Designing a minibinder against a YlbF family regulator

Our target was a YlbF family regulator from Propionibacteriaceae, and the chain shown may be only one domain of it. Its sequence was MLTPDLHDAALTFGRALRQAPAVAAYRAATDALADDLEAQQTMMALRGPQASLVRTQQAGLPPSQEQVNQLRRSQEKVRANEVIMNHLRATNAVKAYLPTVAREVSGALGADYPSLIAPASGC

The site was mostly helical. One stretch ran along the target's first helix, from Asp5 to Arg18, and on to Arg27. The other ran from Thr91 to Ile117 and ended in a loop at Ala120. Greasy residues such as Phe13, Leu17, Val105 and Leu109 lay among charged ones: Asp5, Arg15, Arg18, Arg27, Glu104 and Asp112.

The binder was a minibinder of three helices, the first two supplying most of the contacts. It started as SEERFTSDVEEPFRALIREIKKAREEDDDPEEVRQVFRSILSIIAREIFDDDDGEGFFIFALL

Co-folded model of the target and the binder:
Amino acid sequence: MLTPDLHDAALTFGRALRQAPAVAAYRAATDALADDLEAQQTMMALRGPQASLVRTQQAGLPPSQEQVNQLRRSQEKVRANEVIMNHLRATNAVKAYLPTVAREVSGALGADYPSLIAPASGC
Amino acid sequence: SEERFTSDVEEPFRALIREIKKAREEDDDPEEVRQVFRSILSIIAREIFDDDDGEGFFIFALL
């Protein structure tokens, strides 16, 4: 029962939501991160120290001073990168905003939002 | 006043609500209502995120 009129109304609403402050900030921050190779490299560089620490812990060993220091330096670079931090903040803001939108739509359907997204059967 | 939606978003929201109510008058099957709701959220998510990597609908589903 998704009629063309209903589909078009949902499309128009979704496009309008691009103007909502949380969504606009998220889209701008995502574009900025996609265009910033240094920010991308900084995020990728964190993966090595994190993976090294995980491997050491899985082997039953305490992490070395070197591993802890390398992780700390990589984390400090991430926290110092405003493009990365802005994207993280914008992501959190949109995660707080979009559920409110879903609740407004589910209210119009006359049902509680969790009941609408639950699996149809638990069998 | 503190509005959940700005005026640019409020009018499209109200239009969506009108169309939902019209569709429900024609069909009140609970399973079809669920499918329509998921379709509506998917349409909205695709417009917000510009692609189908699933992050948009996944965010809605994390409630």

Every structure here, and every verdict on binding, came out of a computer; nobody had tested any of it at the bench. In each round, one or two substitutions were made in the parent sequence, meaning the best design so far, and were kept only if the result was predicted to be better.

1. The first round was I48M, near the end of the binder's second helix. Taken on its own, I48M was predicted to favor binding, by a plain margin, so it entered the parent sequence. Ile48 had packed against the target's Leu17 and Val23, while its backbone hydrogen-bonded to Arg27. Met48 kept all of that and also reached Gly14 and Leu98. The likely reason is length: methionine is a longer, more flexible greasy side chain, and this part of the target offered more greasy surface to cover.

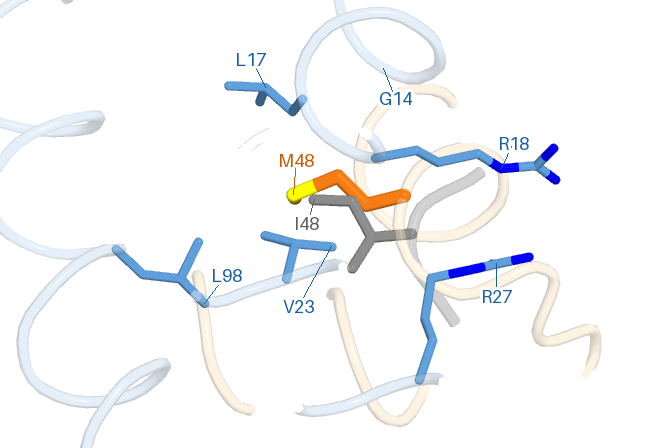
I48M in close-up, with the old side chain gray, the new one orange and the target's residues blue, among them Leu17, Val23 and Leu98. Dashes in these pictures mark polar contacts in a single prediction; some don't hold up in repeat predictions, and the text doesn't count them.

2. The second round was L16V, in the middle of the binder's first helix. Computed for L16V: essentially unaltered binding to the target, so the parent sequence stayed as it was. Leu16 had sat against the target's Ala9, Ala10 and Phe13, and Val16 touched the same three. Nearby, the binder's Glu19 lost its packing on Ala9. Both side chains are greasy, and the smaller one was presumably still large enough for this patch.

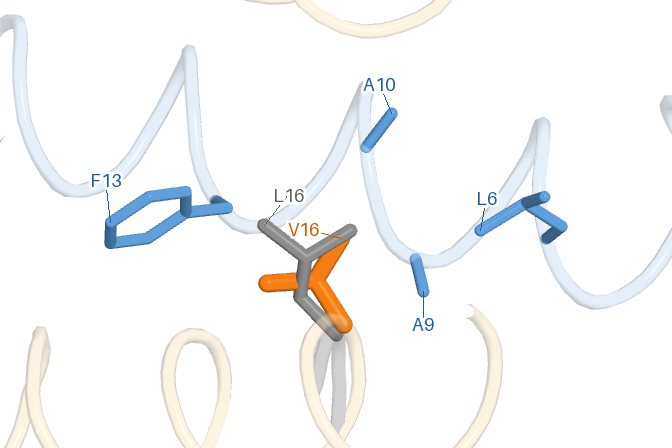
L16V in close-up, with the target's Leu6, Ala9, Ala10 and Phe13.

3. The third round paired R4H, in the loop before the first helix, with V36A, in the second helix. With R4H and V36A together, the predicted affinity of the binder for the target rose plainly, and both entered the parent sequence. The direct contacts did not explain this. Arg4 had formed a salt bridge with the target's Glu104, which His4 only grazed. Val36 had packed on Met1 and Leu2, and Ala36 kept only Met1. The gains lay elsewhere: the binder's Phe5 now packed on the target's Phe13, Arg24 formed a salt bridge with Asp112, and Arg34 packed on Ser115. Which substitution mattered, or whether both did, could not be told.

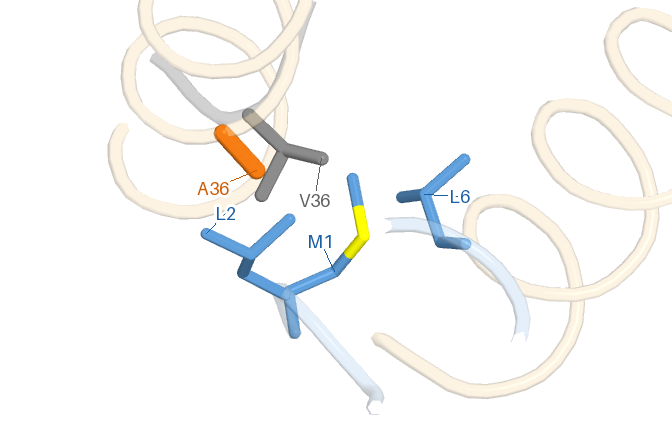
V36A in close-up, with the target's Met1, Leu2 and Leu6.

4. The fourth round went back to position 16 with L16E. Taken on its own, L16E was predicted to disfavor binding, and by a large margin; it was dropped. Leu16 had packed on the target's Ala9, Ala10 and Phe13. Glu16 lost all three, packed on Thr12 instead, and the whole binder shifted on the target. Since valine had been tolerated here, the trouble was probably the charge, which suits a greasy patch badly.

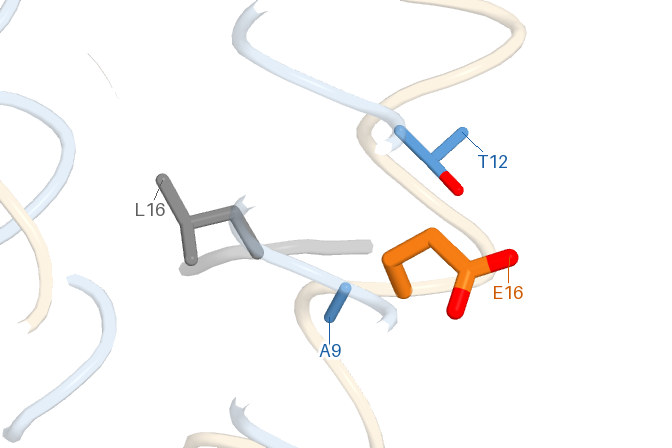
L16E in close-up, the old binder laid onto the new pose, with the target's Ala9 and Thr12.

5. The fifth round paired F37I with M48W, both in the second helix. Computed for the pair: plainly weaker binding to the target, and the parent sequence stood. Phe37 had packed on the target's Leu109, Tyr113, Leu116 and Ile117; Ile37 kept only Tyr113 and Leu116. Trp48 gained a good deal, packing on Val94, Tyr97, Leu98 and Val101, but the backbone hydrogen bond to Arg27 was gone and the binder had moved. Perhaps the bulk of tryptophan forced that move, though F37I could equally have been to blame.

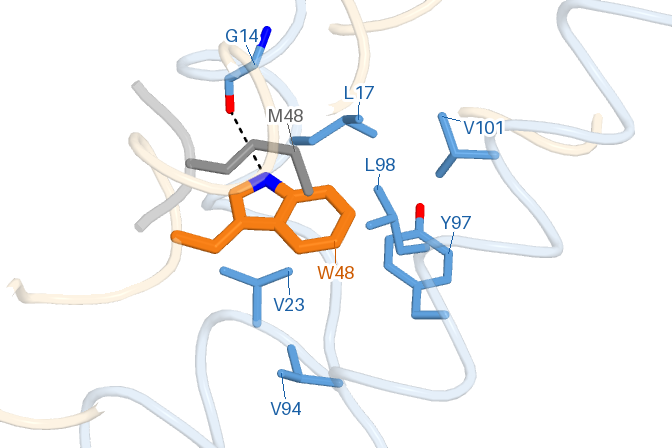
M48W in close-up, with target residues including Leu17, Val94, Tyr97, Leu98 and Val101.

6. The sixth round was D27Y, in the loop joining the first two helices. With D27Y, the predicted affinity of the binder for the target fell, by a plain margin, and the substitution was not kept. Asp27 had packed on the target's Met1. Tyr27, though much larger, made only glancing contact with Leu2, Leu6 and Leu109. Further along, the binder's Phe13 lost its packing on Val105 and Ala108, and Ile17 lost Leu109. A bulky ring that found no firm seat may have disturbed these neighbors.

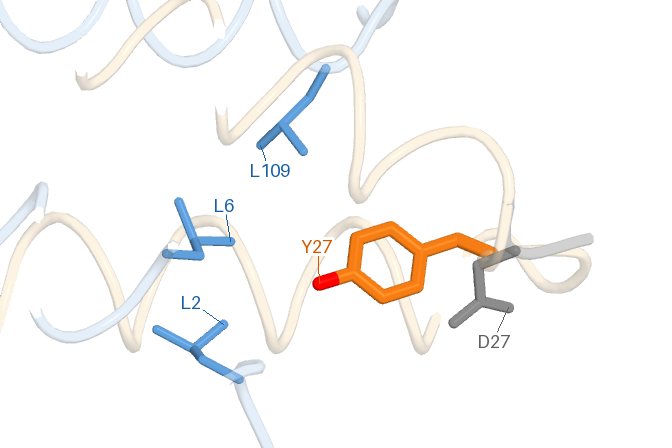
D27Y in close-up, the old binder laid onto the new pose, with the target's Leu2, Leu6 and Leu109.

7. The seventh round paired E3D, near the start of the chain, with L63P, its last residue. Taken as a pair, E3D and L63P were predicted to disfavor binding plainly, so neither was carried on. Glu3 had only grazed the target's Glu104, and Asp3 touched nothing steadily. Leu63 had packed on Ile117, whereas Pro63 made just a faint contact with Pro99. The lost greasy contact at the chain's end was the more visible change, but the round did not separate the two.

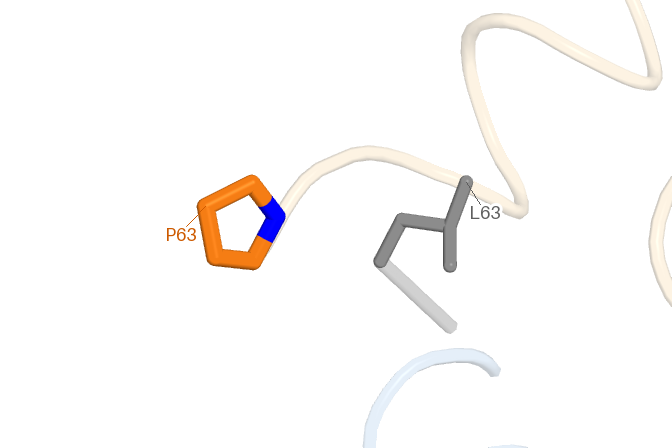
L63P in close-up, the old binder laid onto the new pose, with no target residue close enough to be drawn.

8. The eighth round paired F5I, in the loop before the first helix, with F37W. Computed for the pair: far weaker binding to the target, and the parent sequence was unchanged. Phe5 had packed on the target's Phe13, Val101 and Glu104, and Ile5 held only Glu104. Trp37 touched the same four residues as Phe37 had. Elsewhere, Lys21 lost its side-chain hydrogen bond to the backbone of Ala108. The smaller side chain at position 5 left the clearer gap, yet a poor fit of the larger tryptophan could not be ruled out.

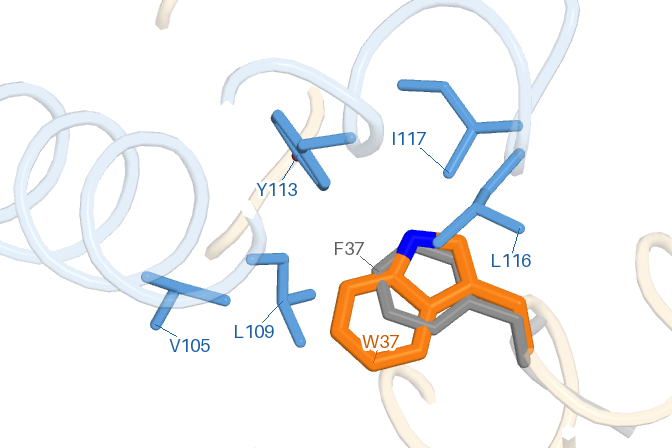
F37W in close-up, with the target's Val105, Leu109, Tyr113, Leu116 and Ile117.

9. The ninth round was K22S, in the first helix. With K22S, the predicted affinity of the binder for the target fell plainly, and lysine stayed. Lys22 had made only slight contact with the target's Asp5, and Ser22 made none that lasted. Losing a positive charge beside a negative one may have contributed, but so faint a contact explains the result only in part. Arg34 also lost its packing on Ser115, and Ile40 its packing on Ala10.

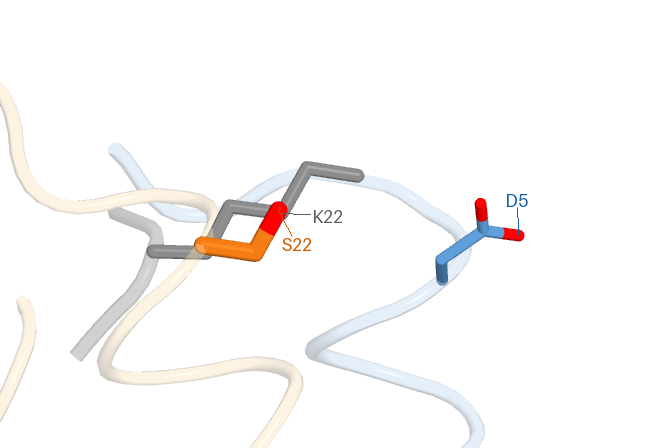
K22S in close-up, with the target's Asp5.

10. The tenth round paired E31R, at the start of the second helix, with F37V. Taken as a pair, E31R and F37V were predicted to disfavor binding strongly, and both were set aside. Glu31 had brushed the target's Ala120, and Arg31 had no steady contact. Phe37 had packed on Leu109, Tyr113, Leu116 and Ile117, and Val37 reached only Leu109. The binder also shifted. Valine was probably too small to fill the space the ring had occupied, though E31R was changed in the same round.

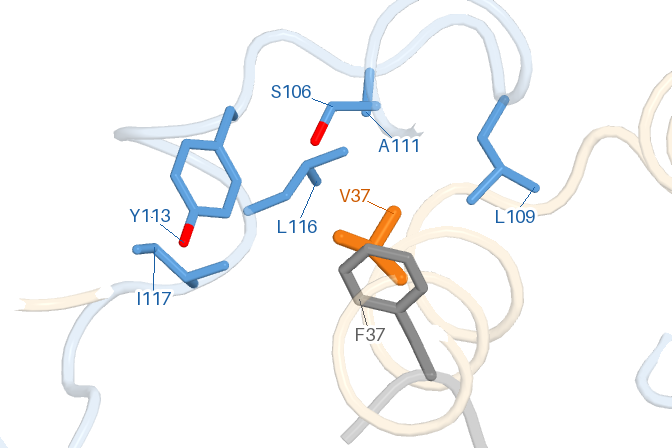
F37V in close-up, with target residues including Leu109, Tyr113, Leu116 and Ile117.

11. The eleventh round was K21V, in the first helix. Computed for K21V: far weaker binding to the target, so the parent sequence kept its lysine. The side chain of Lys21 had hydrogen-bonded to the backbone of the target's Ala108 and packed on Leu109. Val21 lost the bond and merely grazed Leu109. The salt bridge from Arg24 to Asp112 disappeared too, as did the hydrogen bond from Asp51 to Tyr26. A likely reason is that valine's side chain cannot hydrogen-bond at all.

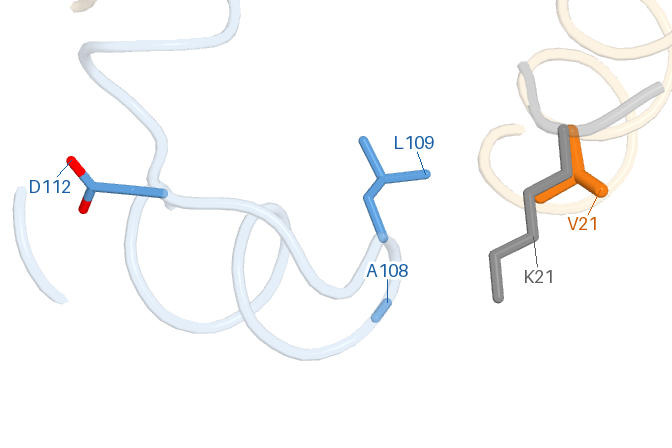
K21V in close-up, with the target's Ala108, Leu109 and Asp112.

12. The twelfth round paired D8T with R24K, at opposite ends of the first helix. With D8T and R24K together, the predicted affinity of the binder for the target stayed about where it was, and the parent sequence was left alone. Residue 8 made the same slight contact with the target's Ala16 either way. Arg24 had packed on Asp112, formed a salt bridge with it and hydrogen-bonded to Ser115. Lys24 gave up Ser115 but kept the rest. Keeping a positive charge opposite Asp112 was probably what counted.

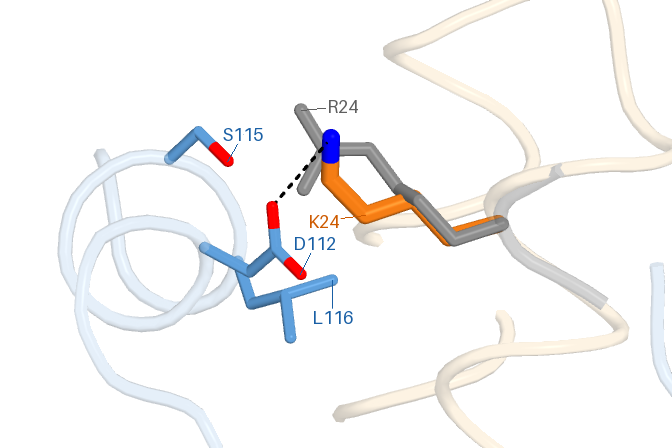
R24K in close-up, with the target's Asp112, Ser115 and Leu116.

13. The thirteenth round paired F37I with E47S, both in the second helix. Taken as a pair, F37I and E47S were predicted to disfavor binding by a large margin, and neither was kept. Ile37 held the target's Leu109 and Leu116 but lost Tyr113 and Ile117. Glu47 had formed salt bridges with Arg15 and Arg18 and packed on Leu11 and Gly14. Ser47 kept Gly14 and the backbone hydrogen bond to Arg18, but neither salt bridge. Serine carries no charge to offer two arginines, so both positions had plausibly lost something.

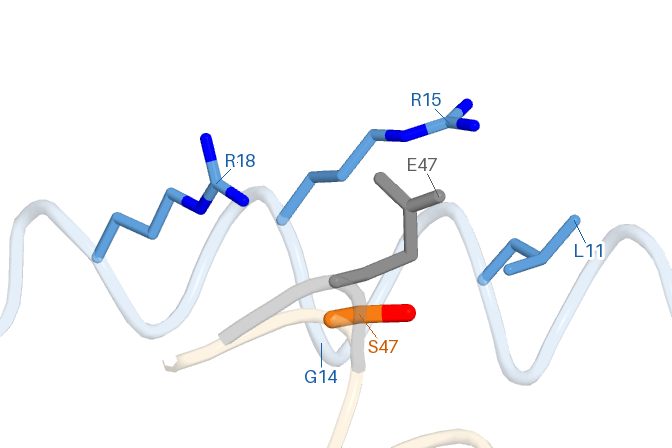
E47S in close-up, with the target's Leu11, Gly14, Arg15 and Arg18.

14. The fourteenth round paired E31Q with F49Y, the latter just past the second helix. Computed for the pair: far weaker binding to the target, and the parent sequence held. Gln31 brushed the target's Ala120 just as Glu31 had. Phe49 had packed on Val23, Tyr26, Val94 and Leu98, and Tyr49 kept only Tyr26. The added hydroxyl probably sat poorly in such greasy surroundings. The contacts pointed to position 49, without proving it.

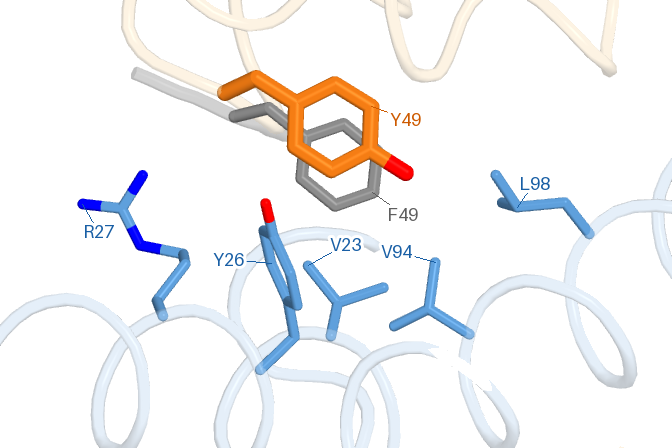
F49Y in close-up, with target residues including Val23, Tyr26, Val94 and Leu98.

15. The fifteenth round was A23F, near the end of the first helix. With A23F, the predicted affinity of the binder for the target fell a long way, and alanine stayed. Ala23 had lightly touched the target's Met1 and Leu6, and Phe23 packed properly on Leu6. Against that gain, Lys21 lost both Ala108 and Leu109, and Arg24 lost its salt bridge with Asp112. The large ring probably crowded its surroundings.

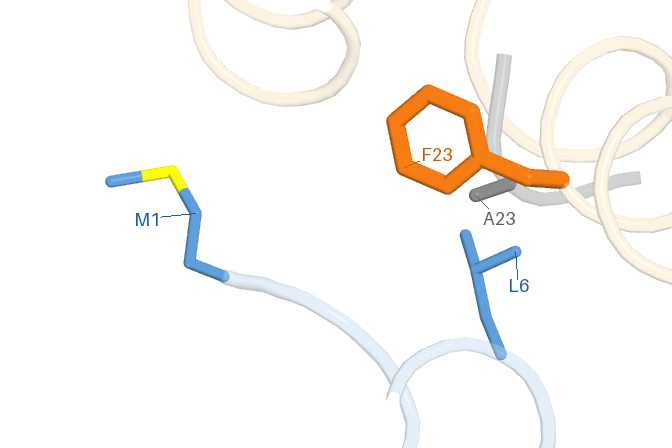
A23F in close-up, with the target's Met1 and Leu6.

16. The sixteenth round paired F37V with I44A, both in the second helix. Taken as a pair, F37V and I44A were predicted to disfavor binding strongly, and the parent sequence did not change. Val37 only skimmed the target's Leu109, where Phe37 had packed on four residues. Ile44 had packed on Ala10 and Phe13, and Ala44 made only light contact there. The binder shifted as well. Two greasy side chains had shrunk at once, which probably left the interface poorly filled, but their shares could not be divided.

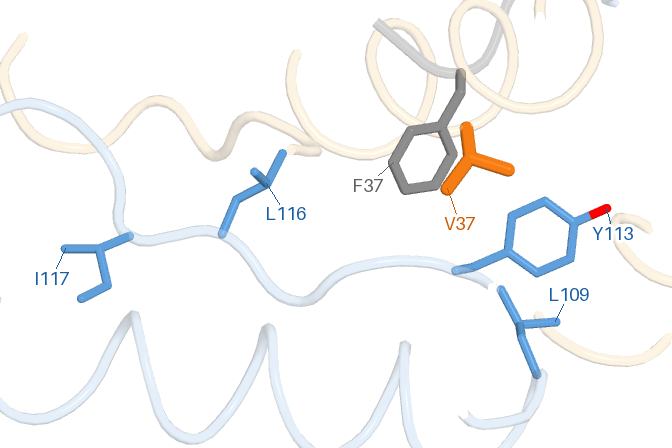
F37V in close-up, from the round with I44A, with the target's Leu109, Tyr113, Leu116 and Ile117.

17. The seventeenth round was E47P, in the second helix. Computed for E47P: plainly weaker binding to the target, so glutamate stayed. Pro47 still packed on the target's Leu11, Gly14 and Arg15. What went missing were the salt bridges with Arg15 and Arg18 and the backbone hydrogen bond to Arg18. Proline has no charge to pair with the arginines, the likeliest reason for the drop, though its known habit of disturbing helices may have added to it.

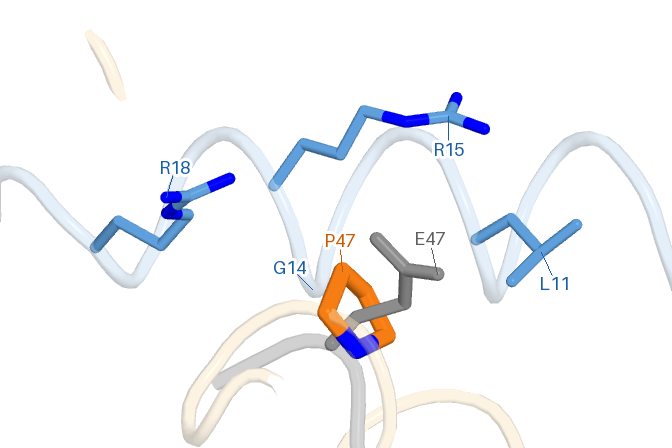
E47P in close-up, with the target's Leu11, Gly14, Arg15 and Arg18.

18. The eighteenth round was R38M, also in the second helix. With R38M, the predicted affinity of the binder for the target fell by a large margin, and arginine was retained. The side chain of Arg38 had hydrogen-bonded to the backbone of the target's Ile117, and Met38 had no steady contact at all. The binder's Phe13 and Ile17 also lost packing on the helix that carries Val105, Ala108 and Leu109. Methionine is greasy and uncharged, and probably could not replace that polar contact.

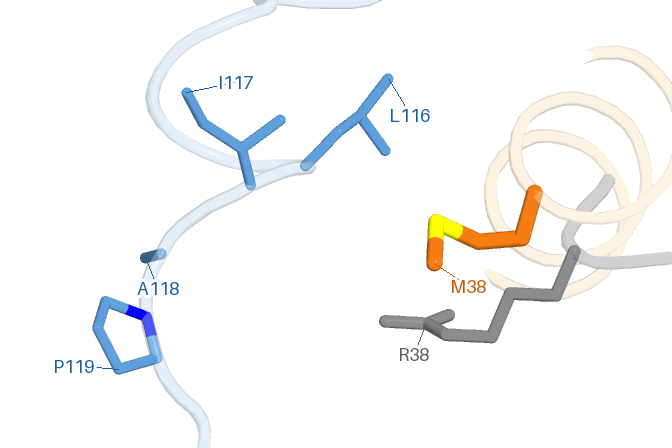
R38M in close-up, with the target's Leu116, Ile117, Ala118 and Pro119.

The best design overall was therefore the parent sequence left by the third round, carrying R4H, V36A and I48M. It was predicted to bind far better than the starting design. Its sequence was SEEHFTSDVEEPFRALIREIKKAREEDDDPEEVRQAFRSILSIIAREMFDDDDGEGFFIFALL

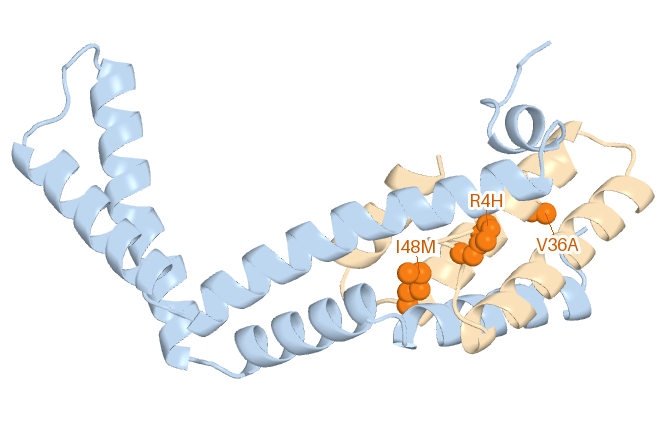
The whole final complex, target pale blue and binder pale orange, with the side chains that differ from the start shown as orange spheres.

What, then, did this target seem to want? The predictions favored a greasy core with charged and polar contacts around it. Position 16 accepted leucine or valine against Ala9, Ala10 and Phe13, but not a charge. At position 48, methionine did better than isoleucine beside Leu17 and Val23; tryptophan fared worse, though only alongside F37I. Position 37 seemed to want phenylalanine against Leu109, Tyr113, Leu116 and Ile117: isoleucine, valine and tryptophan all came out worse, but always with a second substitution. Phenylalanine also looked the safer choice at positions 5 and 49, with the same reservation.

The polar positions had clearer partners. The predictions favored lysine at 21 and arginine at 38, each reaching the target's backbone, and glutamate at 47, facing Arg15 and Arg18. At 24, either arginine or lysine served opposite Asp112. The things to avoid were a charge inside the greasy patch, the loss of these polar contacts, and large rings at positions 23 and 27. The gain from R4H and V36A remained unexplained, and would be worth taking apart one substitution at a time.